Designing a minibinder for an anti-sigma factor antagonist

The target is an anti-sigma factor antagonist, or possibly one domain of it. Its site consists of the N-terminal strand and a neighbouring helix with the loop that follows it.

Target sequence: MKTEFEITDNILIAKLSGEIDHHEAADIRSDIDGTYAAFKKKHIIMDFSGVSFVDSSGIGVIMGRYKKTAENGGITAICGCSEYLRSILYMAGIFTIVKEAKNKEDAVKLVKRLEAAESGEIFQEEKEAE

Starting 63-residue binder: PPRREIFIYVVTDDPEELRVAAELLAANPGVRVRVRAPENSEEFREKIEELRREYGVDLEVFQ

A model of the two together, with the target as the first chain:
Amino acid sequence: MKTEFEITDNILIAKLSGEIDHHEAADIRSDIDGTYAAFKKKHIIMDFSGVSFVDSSGIGVIMGRYKKTAENGGITAICGCSEYLRSILYMAGIFTIVKEAKNKEDAVKLVKRLEAAESGEIFQEEKEAE
Amino acid sequence: PPRREIFIYVVTDDPEELRVAAELLAANPGVRVRVRAPENSEEFREKIEELRREYGVDLEVFQ
Repeated sequence: MKTEFEITDNILIAKLSGEIDHHEAADIRSDIDGTYAAFKKKHIIMDFSGVSFVDSSGIGVIMGRYKKTAENGGITAICGCSEYLRSILYMAGIFTIVKEAKNKEDAVKLVKRLEAAESGEIFQEEKEAE
Repeated sequence: PPRREIFIYVVTDDPEELRVAAELLAANPGVRVRVRAPENSEEFREKIEELRREYGVDLEVFQ
């Protein structure tokens, strides 16, 4: 199993490779969470261009990263999915909570655009709720 | 035998993020860390040399 991280702006990009199943899920979760915390990032992009298979444990890795970023006011996005993998994630409801982009470059642009909009809109809603 | 390989590519000129990269490399010899600035400034190069001396690591720069 090879995991590559890219640290840029407020974004942690995790490129995963191979199969994400119950054998790898705990290590992948730990590696992403540790890197995310160490660099104090806000957003996570999971690049699935090297991923061939995801089971229920792999779905859990995705959902857990969504919860982690949401607790920190950040966004989780997925990119690079094959047609097969996208259909699995779509049927699992993943794209109702995480953003989807075609590739890493588009995912970064999407997150940066949403961050700019959310930093203004989200913080204004908090002030009004007082 | 299955092995876990972790590669960290840091694109930043933020001195705090460069320090985190150096700390991770020093504490985790199995992790591979490479750094690059958006611009290869003299300030970036000086910070890299400072961190190499401070943490005793070979903090690698990439293009």

The binder's first strand pairs with the target's through backbone hydrogen bonds, while its first helix lies against the target's Ala38 and Phe39. Every structure and binding outcome here is computed rather than measured. Each trial alters the running best binder, initially the starting design, and is judged against it.

Trial 1. Are glycine in place of Phe7 and methionine in place of Glu17 likely to strengthen binding? No, they are predicted to weaken it. In the binder's strand, Phe7 rests against the target's Lys2 and Glu4; in its helix, Glu17 forms a salt bridge with the target's Lys41. The variant has no reliable pose. Glycine may loosen the strand and methionine lacks a charge, but their effects cannot be separated.

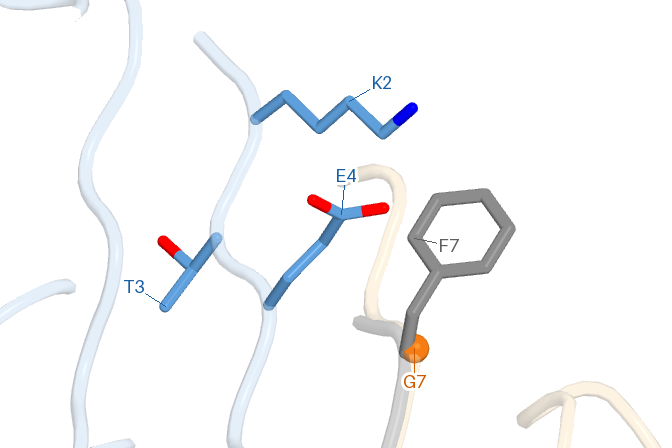
Glycine in place of Phe7 near the target's Lys2, Thr3 and Glu4, with the old side chain gray, the new orange and target residues blue. In every panel, a dashed line is a polar contact in that particular model; the text counts only contacts that most of the models share.

Trial 2. True or false: threonine in place of Val20 would boost affinity. False; predicted affinity stays about level. Both residues reach from the binder's helix to the target's Ala38 and Phe39, probably because they share a small, branched shape. Valine stays.

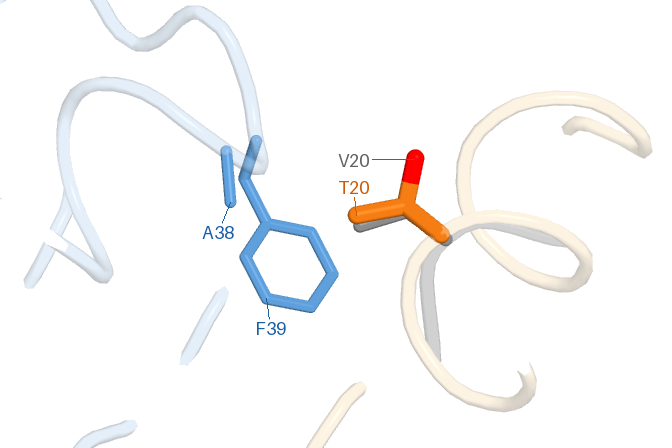
Threonine in place of Val20, with the target's Ala38 and Phe39.

Trial 3. What is the expected effect of threonine in place of Leu24? It is expected to enhance binding, and becomes part of the running best. Leu24, one helical turn further along, lies against the target's Ala38 and Phe39, whereas the smaller, more polar threonine only grazes Phe39. The contacts do not explain the gain.

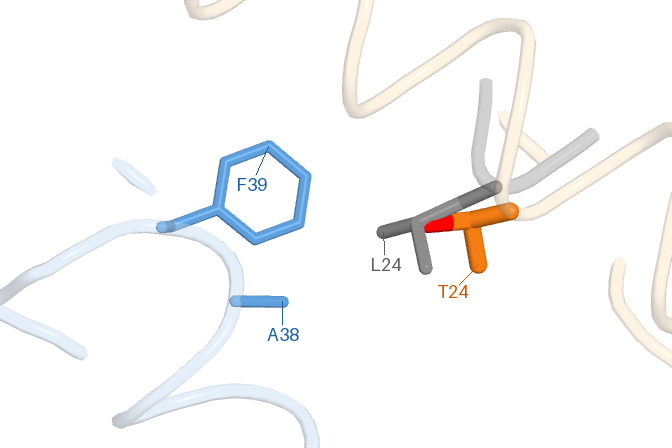
Threonine in place of Leu24, with the target's Ala38 and Phe39.

Trial 4. Will methionine in place of Glu5, valine in place of Ile6 and phenylalanine in place of Glu17 let the binder engage more strongly? No, less strongly, by prediction. Met5 keeps the backbone bonds but loses contact with the target's Lys2, and Val6 still meets the target's Phe5 but not Asp31. Phe17 trades the salt bridge for packing against the target's Phe39 and Lys41. New contacts from the binder's Ile8, Tyr9 and Val11 apparently do not compensate.

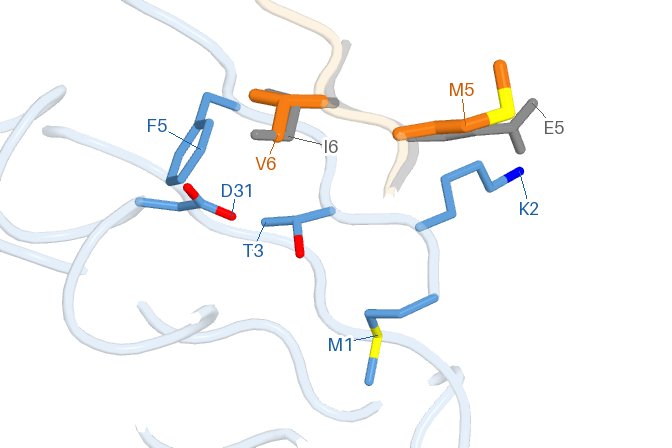
Methionine in place of Glu5 and valine in place of Ile6, with the target's Met1, Lys2, Thr3, Phe5 and Asp31.

Trial 5. Does tyrosine in place of Ile6 make a stronger binder, a weaker one, or no change? A weaker one, as modelled. Tyrosine retains this strand position's contacts with the target's Phe5 and Asp31, and adds hydrogen bonds to Thr35 and the Asp31 backbone. Perhaps the large polar ring fits between the target's strand and helix less well than isoleucine.

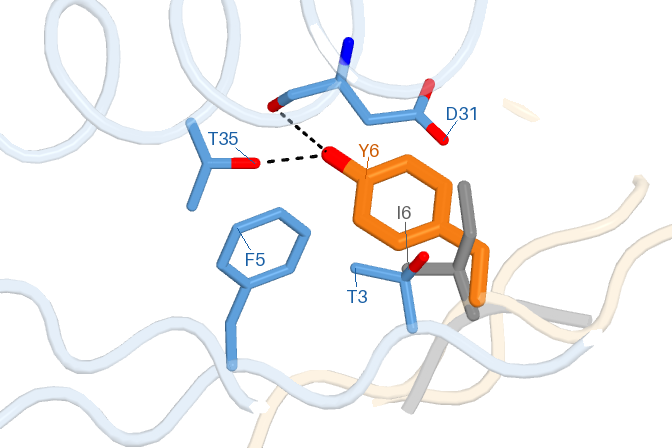
Tyrosine in place of Ile6, with the target's Thr3, Phe5, Asp31 and Thr35.

Trial 6. Are threonine in place of Phe7, leucine in place of Tyr9 and methionine in place of Ala21 likely to strengthen binding? No, the prediction is much weaker binding. In the running best, both aromatic strand residues touch the target's Glu4, and Ala21 in the helix meets the target's Phe39. Methionine could crowd that ring, but with three replacements and no dependable pose, the cause is uncertain.

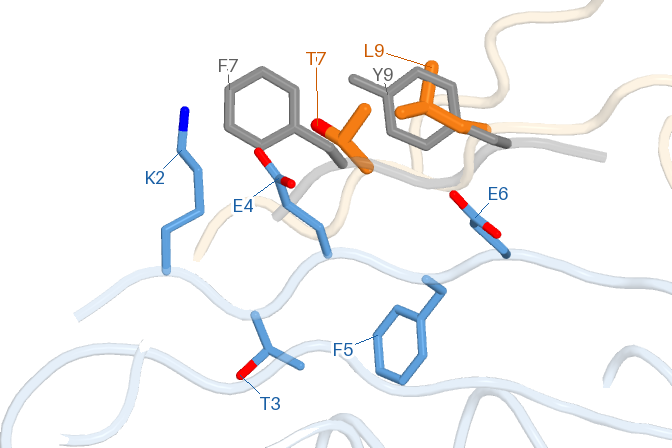
Leucine in place of Tyr9 and threonine in place of Phe7, with the target's Lys2 through Glu6.

Trial 7. True or false: lysine in place of Glu5, asparagine in place of Phe7 and serine in place of Ile8 would boost affinity. False; predicted affinity falls sharply, and the pose is unresolved. Lysine brings a like charge toward the target's Lys2, asparagine generally suits strands poorly, and serine removes the hydrophobic side chain that meets the target's Phe5 and Phe39. Any of these could contribute.

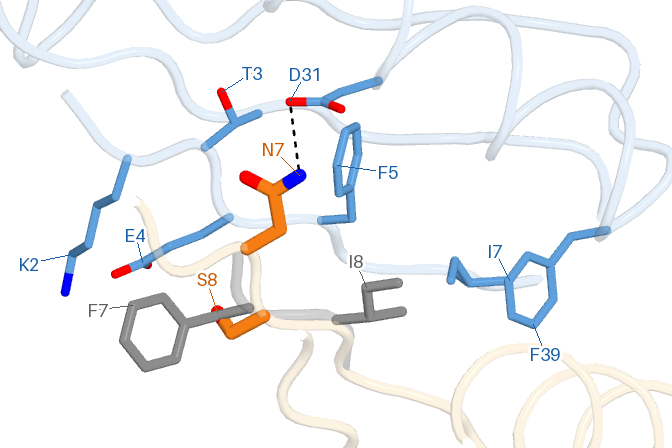
Asparagine in place of Phe7 and serine in place of Ile8, with target residues including Glu4, Phe5 and Phe39.

Trial 8. What should we expect from serine in place of Phe7 and leucine in place of Tyr9? Binding is expected to improve, and both are carried forward. Ser7 gives up packing with the target's Lys2 and Glu4, while Leu9 shifts from the target's Glu4 to Glu6. Their backbone bonds to the target's Thr3, Phe5 and Ile7 persist. The pairing evidently needs neither ring, though neither replacement can be credited alone.

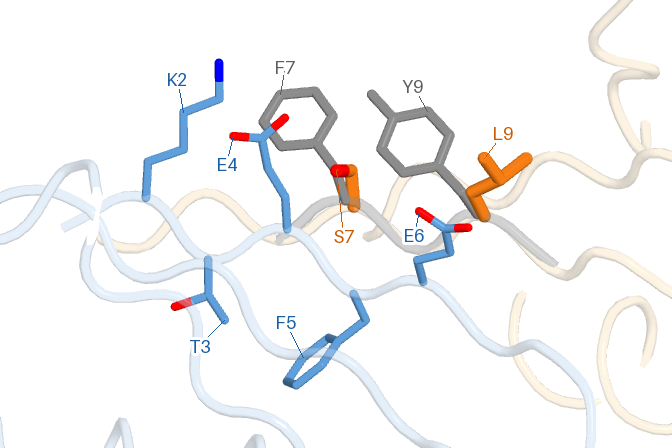
Leucine in place of Tyr9 and serine in place of Phe7, with the target's Lys2 through Glu6.

Trial 9. Will glycine in place of Arg3 and phenylalanine in place of Val20 let the binder engage more strongly? No, far less strongly in the model. In the binder's opening loop, arginine and glycine alike only brush the target's Met1. Phe20 keeps the target's Phe39 but exchanges Ala38 for Lys40, suggesting that the ring cannot sit where valine does.

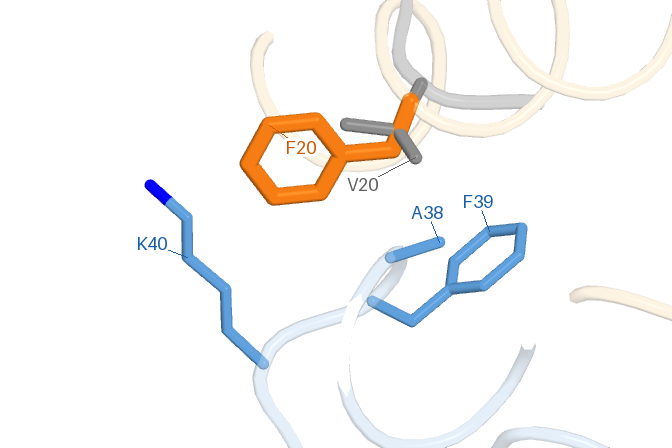
Phenylalanine in place of Val20, with the target's Ala38, Phe39 and Lys40.

Trial 10. Is phenylalanine in place of Val20, on its own, stronger, weaker or unchanged? Weaker, by prediction. The same shift from the target's Ala38 to Lys40 appears, and the binder's Thr24 now rests against the target's Phe39. Bulk at position 20 therefore seems costly by itself. The contacts do not explain why the loss is larger alongside Gly3.

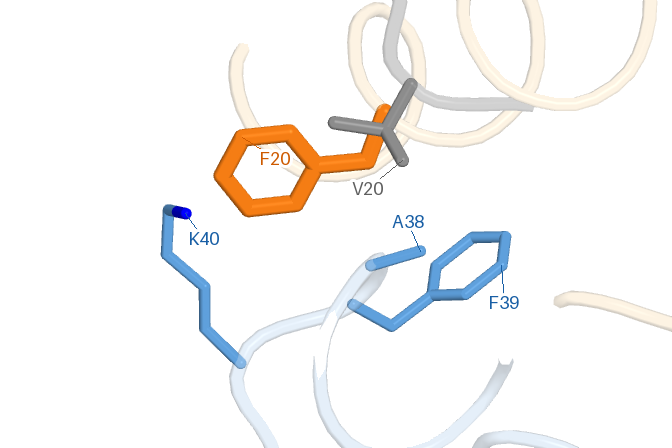
Phenylalanine in place of Val20, beside the target's Ala38, Phe39 and Lys40.

Trial 11. Is tyrosine in place of Glu17 likely to strengthen binding? No, it is predicted to weaken it greatly. Tyrosine lies against the target's Lys41 and hydrogen-bonds to it, but the salt bridge is gone, as is the contact between the binder's Ala21 and the target's Phe39. A neutral ring appears to be a poor substitute for the charge.

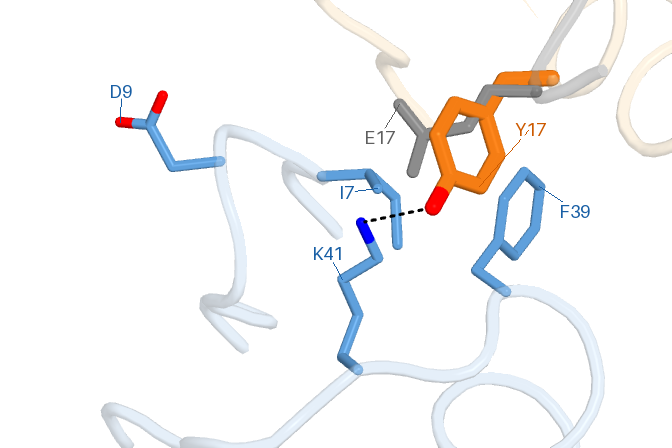
Tyrosine in place of Glu17, with the target's Ile7, Asp9, Phe39 and Lys41.

Trial 12. True or false: glutamine in place of Arg4 and tyrosine in place of Glu17 would boost affinity. False; computed affinity drops steeply, with no trustworthy pose. Arg4, in the opening loop, forms salt bridges with the target's Asp27 and Asp31, which neutral glutamine cannot do. Since Tyr17 alone gives a large loss, the cost of Gln4 remains unknown.

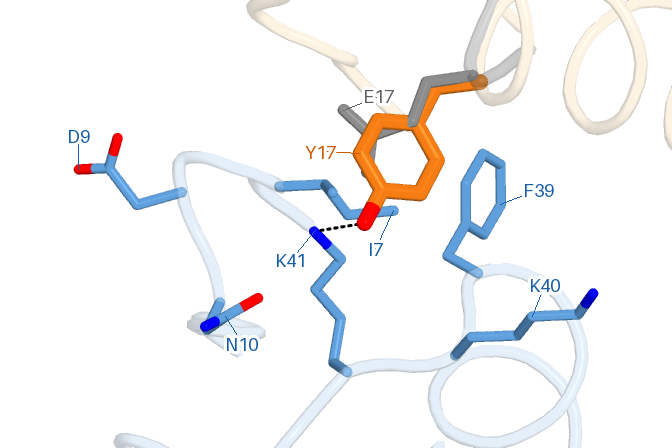
Tyrosine in place of Glu17, with target residues including Asp9, Phe39 and Lys41.

Trial 13. What is the expected effect of lysine in place of Glu16? Essentially none is expected, so glutamate stays. This helix residue forms a salt bridge with the target's Lys40 in the starting design, but has no lasting target contact in the running best. Neither does lysine, which probably explains why reversing the charge is tolerated.

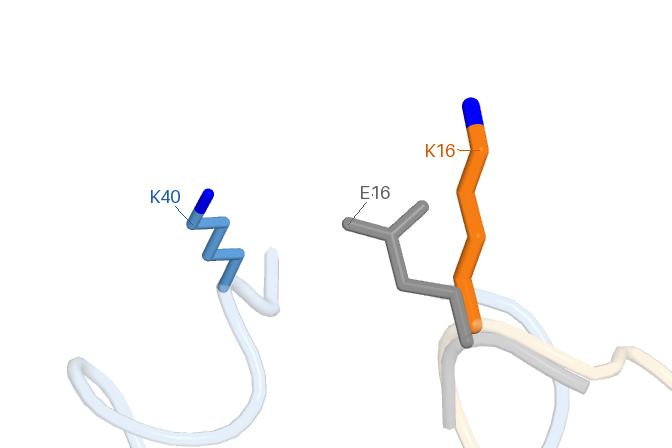
Lysine in place of Glu16, with the target's Lys40.

Trial 14. Will asparagine in place of Arg3, tyrosine in place of Glu17 and leucine in place of Ala21 let the binder engage more strongly? No, the model has it engaging far less strongly, without a settled pose. Arg3 hardly reaches the target's Met1, and leucine might crowd the target's Phe39, but Tyr17 and its lost salt bridge could account for the whole result.

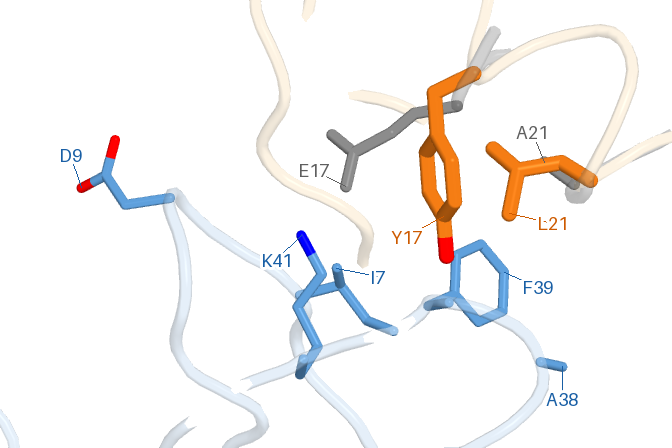
Tyrosine in place of Glu17 and leucine in place of Ala21, laid onto the earlier design's pose, with target residues including Phe39 and Lys41.

Trial 15. Does alanine in place of Ser7 give stronger, weaker or unchanged binding? Much weaker predicted binding. Alanine lacks only serine's hydroxyl and makes the same backbone bonds to the target's Thr3 and Phe5, so the contacts leave this large loss unexplained.

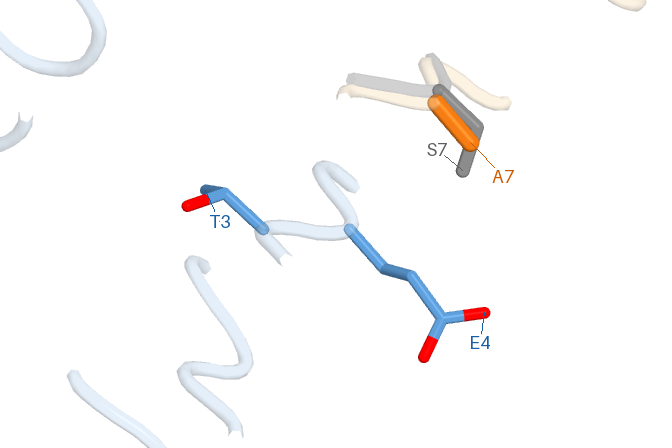
Alanine in place of Ser7, with the target's Thr3 and Glu4.

Trial 16. Are serine in place of Pro1, glycine in place of Arg3 and threonine in place of Val20 likely to strengthen binding? Yes, the prediction improves, and all three join the running best. Ser1 lightly touches the target's Glu24 and Asp27, where proline has no steady partner. Gly3 still skims the target's Met1, and Thr20 keeps the target's Ala38 and Phe39. Because Thr20 is neutral in trial 2, a more flexible opening loop may be helping, though no replacement is isolated here.

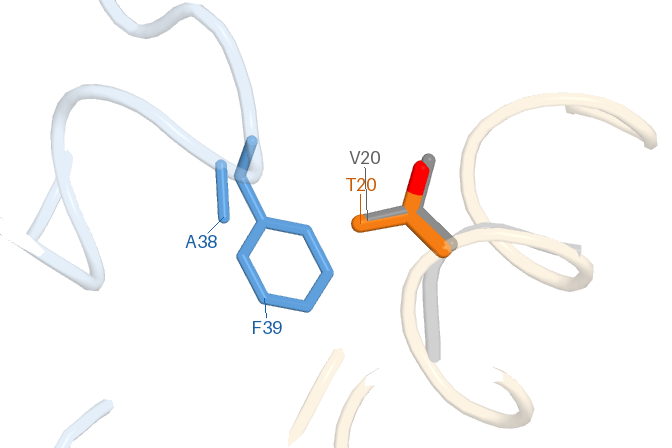
Threonine in place of Val20, beside the target's Ala38 and Phe39.

Trial 17. True or false: isoleucine in place of Thr24 and threonine in place of Ser41 would boost affinity. False; modelled affinity hardly moves, and neither is kept. Ile24 makes fuller contact with the target's Phe39, but the binder's Ala21 loses its own, perhaps an even trade. The binder's loop position 41 has no steady target contact either way.

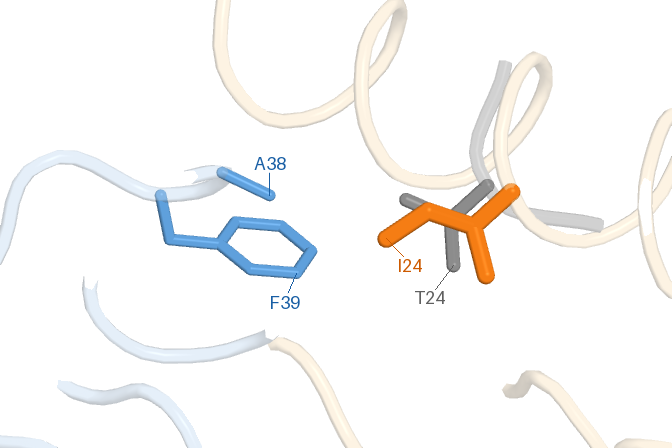
Isoleucine in place of Thr24, with the target's Ala38 and Phe39.

Trial 18. What should we expect from isoleucine in place of Val11, isoleucine in place of Thr24 and histidine in place of Asn28? No appreciable change in binding is expected, and the running best stands. Ile11 keeps its strand's backbone bond to the target's Ile7 and adds packing with Glu6 and Thr8. The binder's Ile24 and Glu17 gain contact with the target's Phe39 as Ala21 loses it, while loop position 28 still has no steady partner. Additional contacts need not improve the prediction.

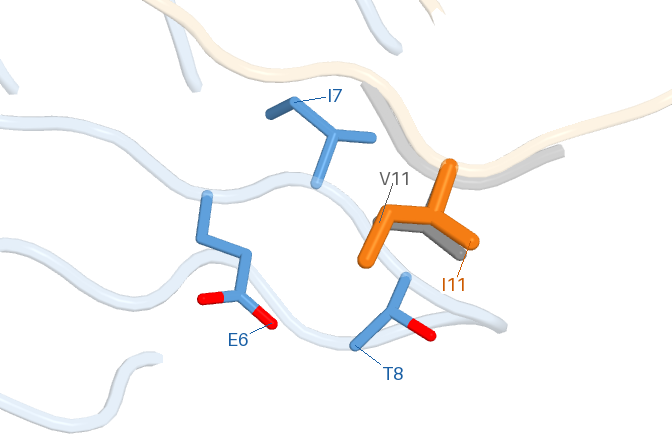
Isoleucine in place of Val11, with the target's Glu6, Ile7 and Thr8.

The best design comes from trial 16 and carries Ser1, Gly3, Ser7, Leu9, Thr20 and Thr24. Its interface is confidently modelled, and its predicted binding is far better than the starting design's.

Final sequence: SPGREISILVVTDDPEELRTAAETLAANPGVRVRVRAPENSEEFREKIEELRREYGVDLEVFQ

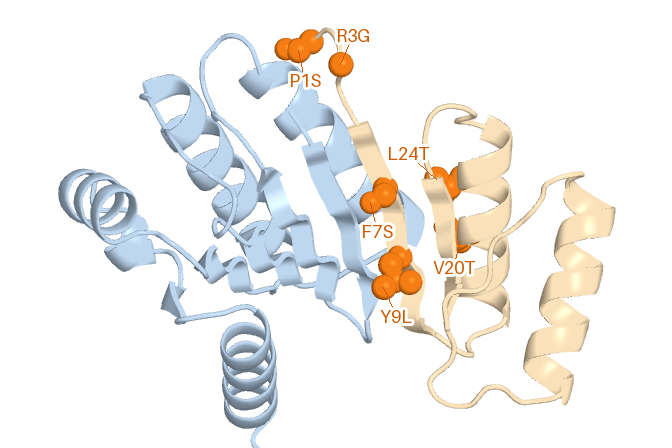
The final complex, with the target pale blue, the binder pale orange and side chains that differ from the start as orange spheres.

For this target, the predictions favor a binder strand whose positions 5, 7, 9 and 11 pair with the backbone of the target's Met1, Thr3, Phe5 and Ile7. Serine at 7 with leucine at 9 fares best among the combinations tried. Between these positions, the binder's branched, hydrophobic Ile6, Ile8 and Val10 cover the target's Phe5, Ile7 and Phe39. In the binder's helix, the favored residues facing Phe39 are compact: threonine or valine at 20, alanine at 21, and threonine or perhaps isoleucine at 24.

Salt bridges flank this core, from the binder's Glu17 to the target's Lys41 and from the binder's Arg4 to the target's Asp27 and Asp31, with firmer evidence for the first. The predictions argue against tyrosine at binder positions 6 or 17, phenylalanine at 20 and alanine at 7, and against choosing a side chain merely because it adds contacts.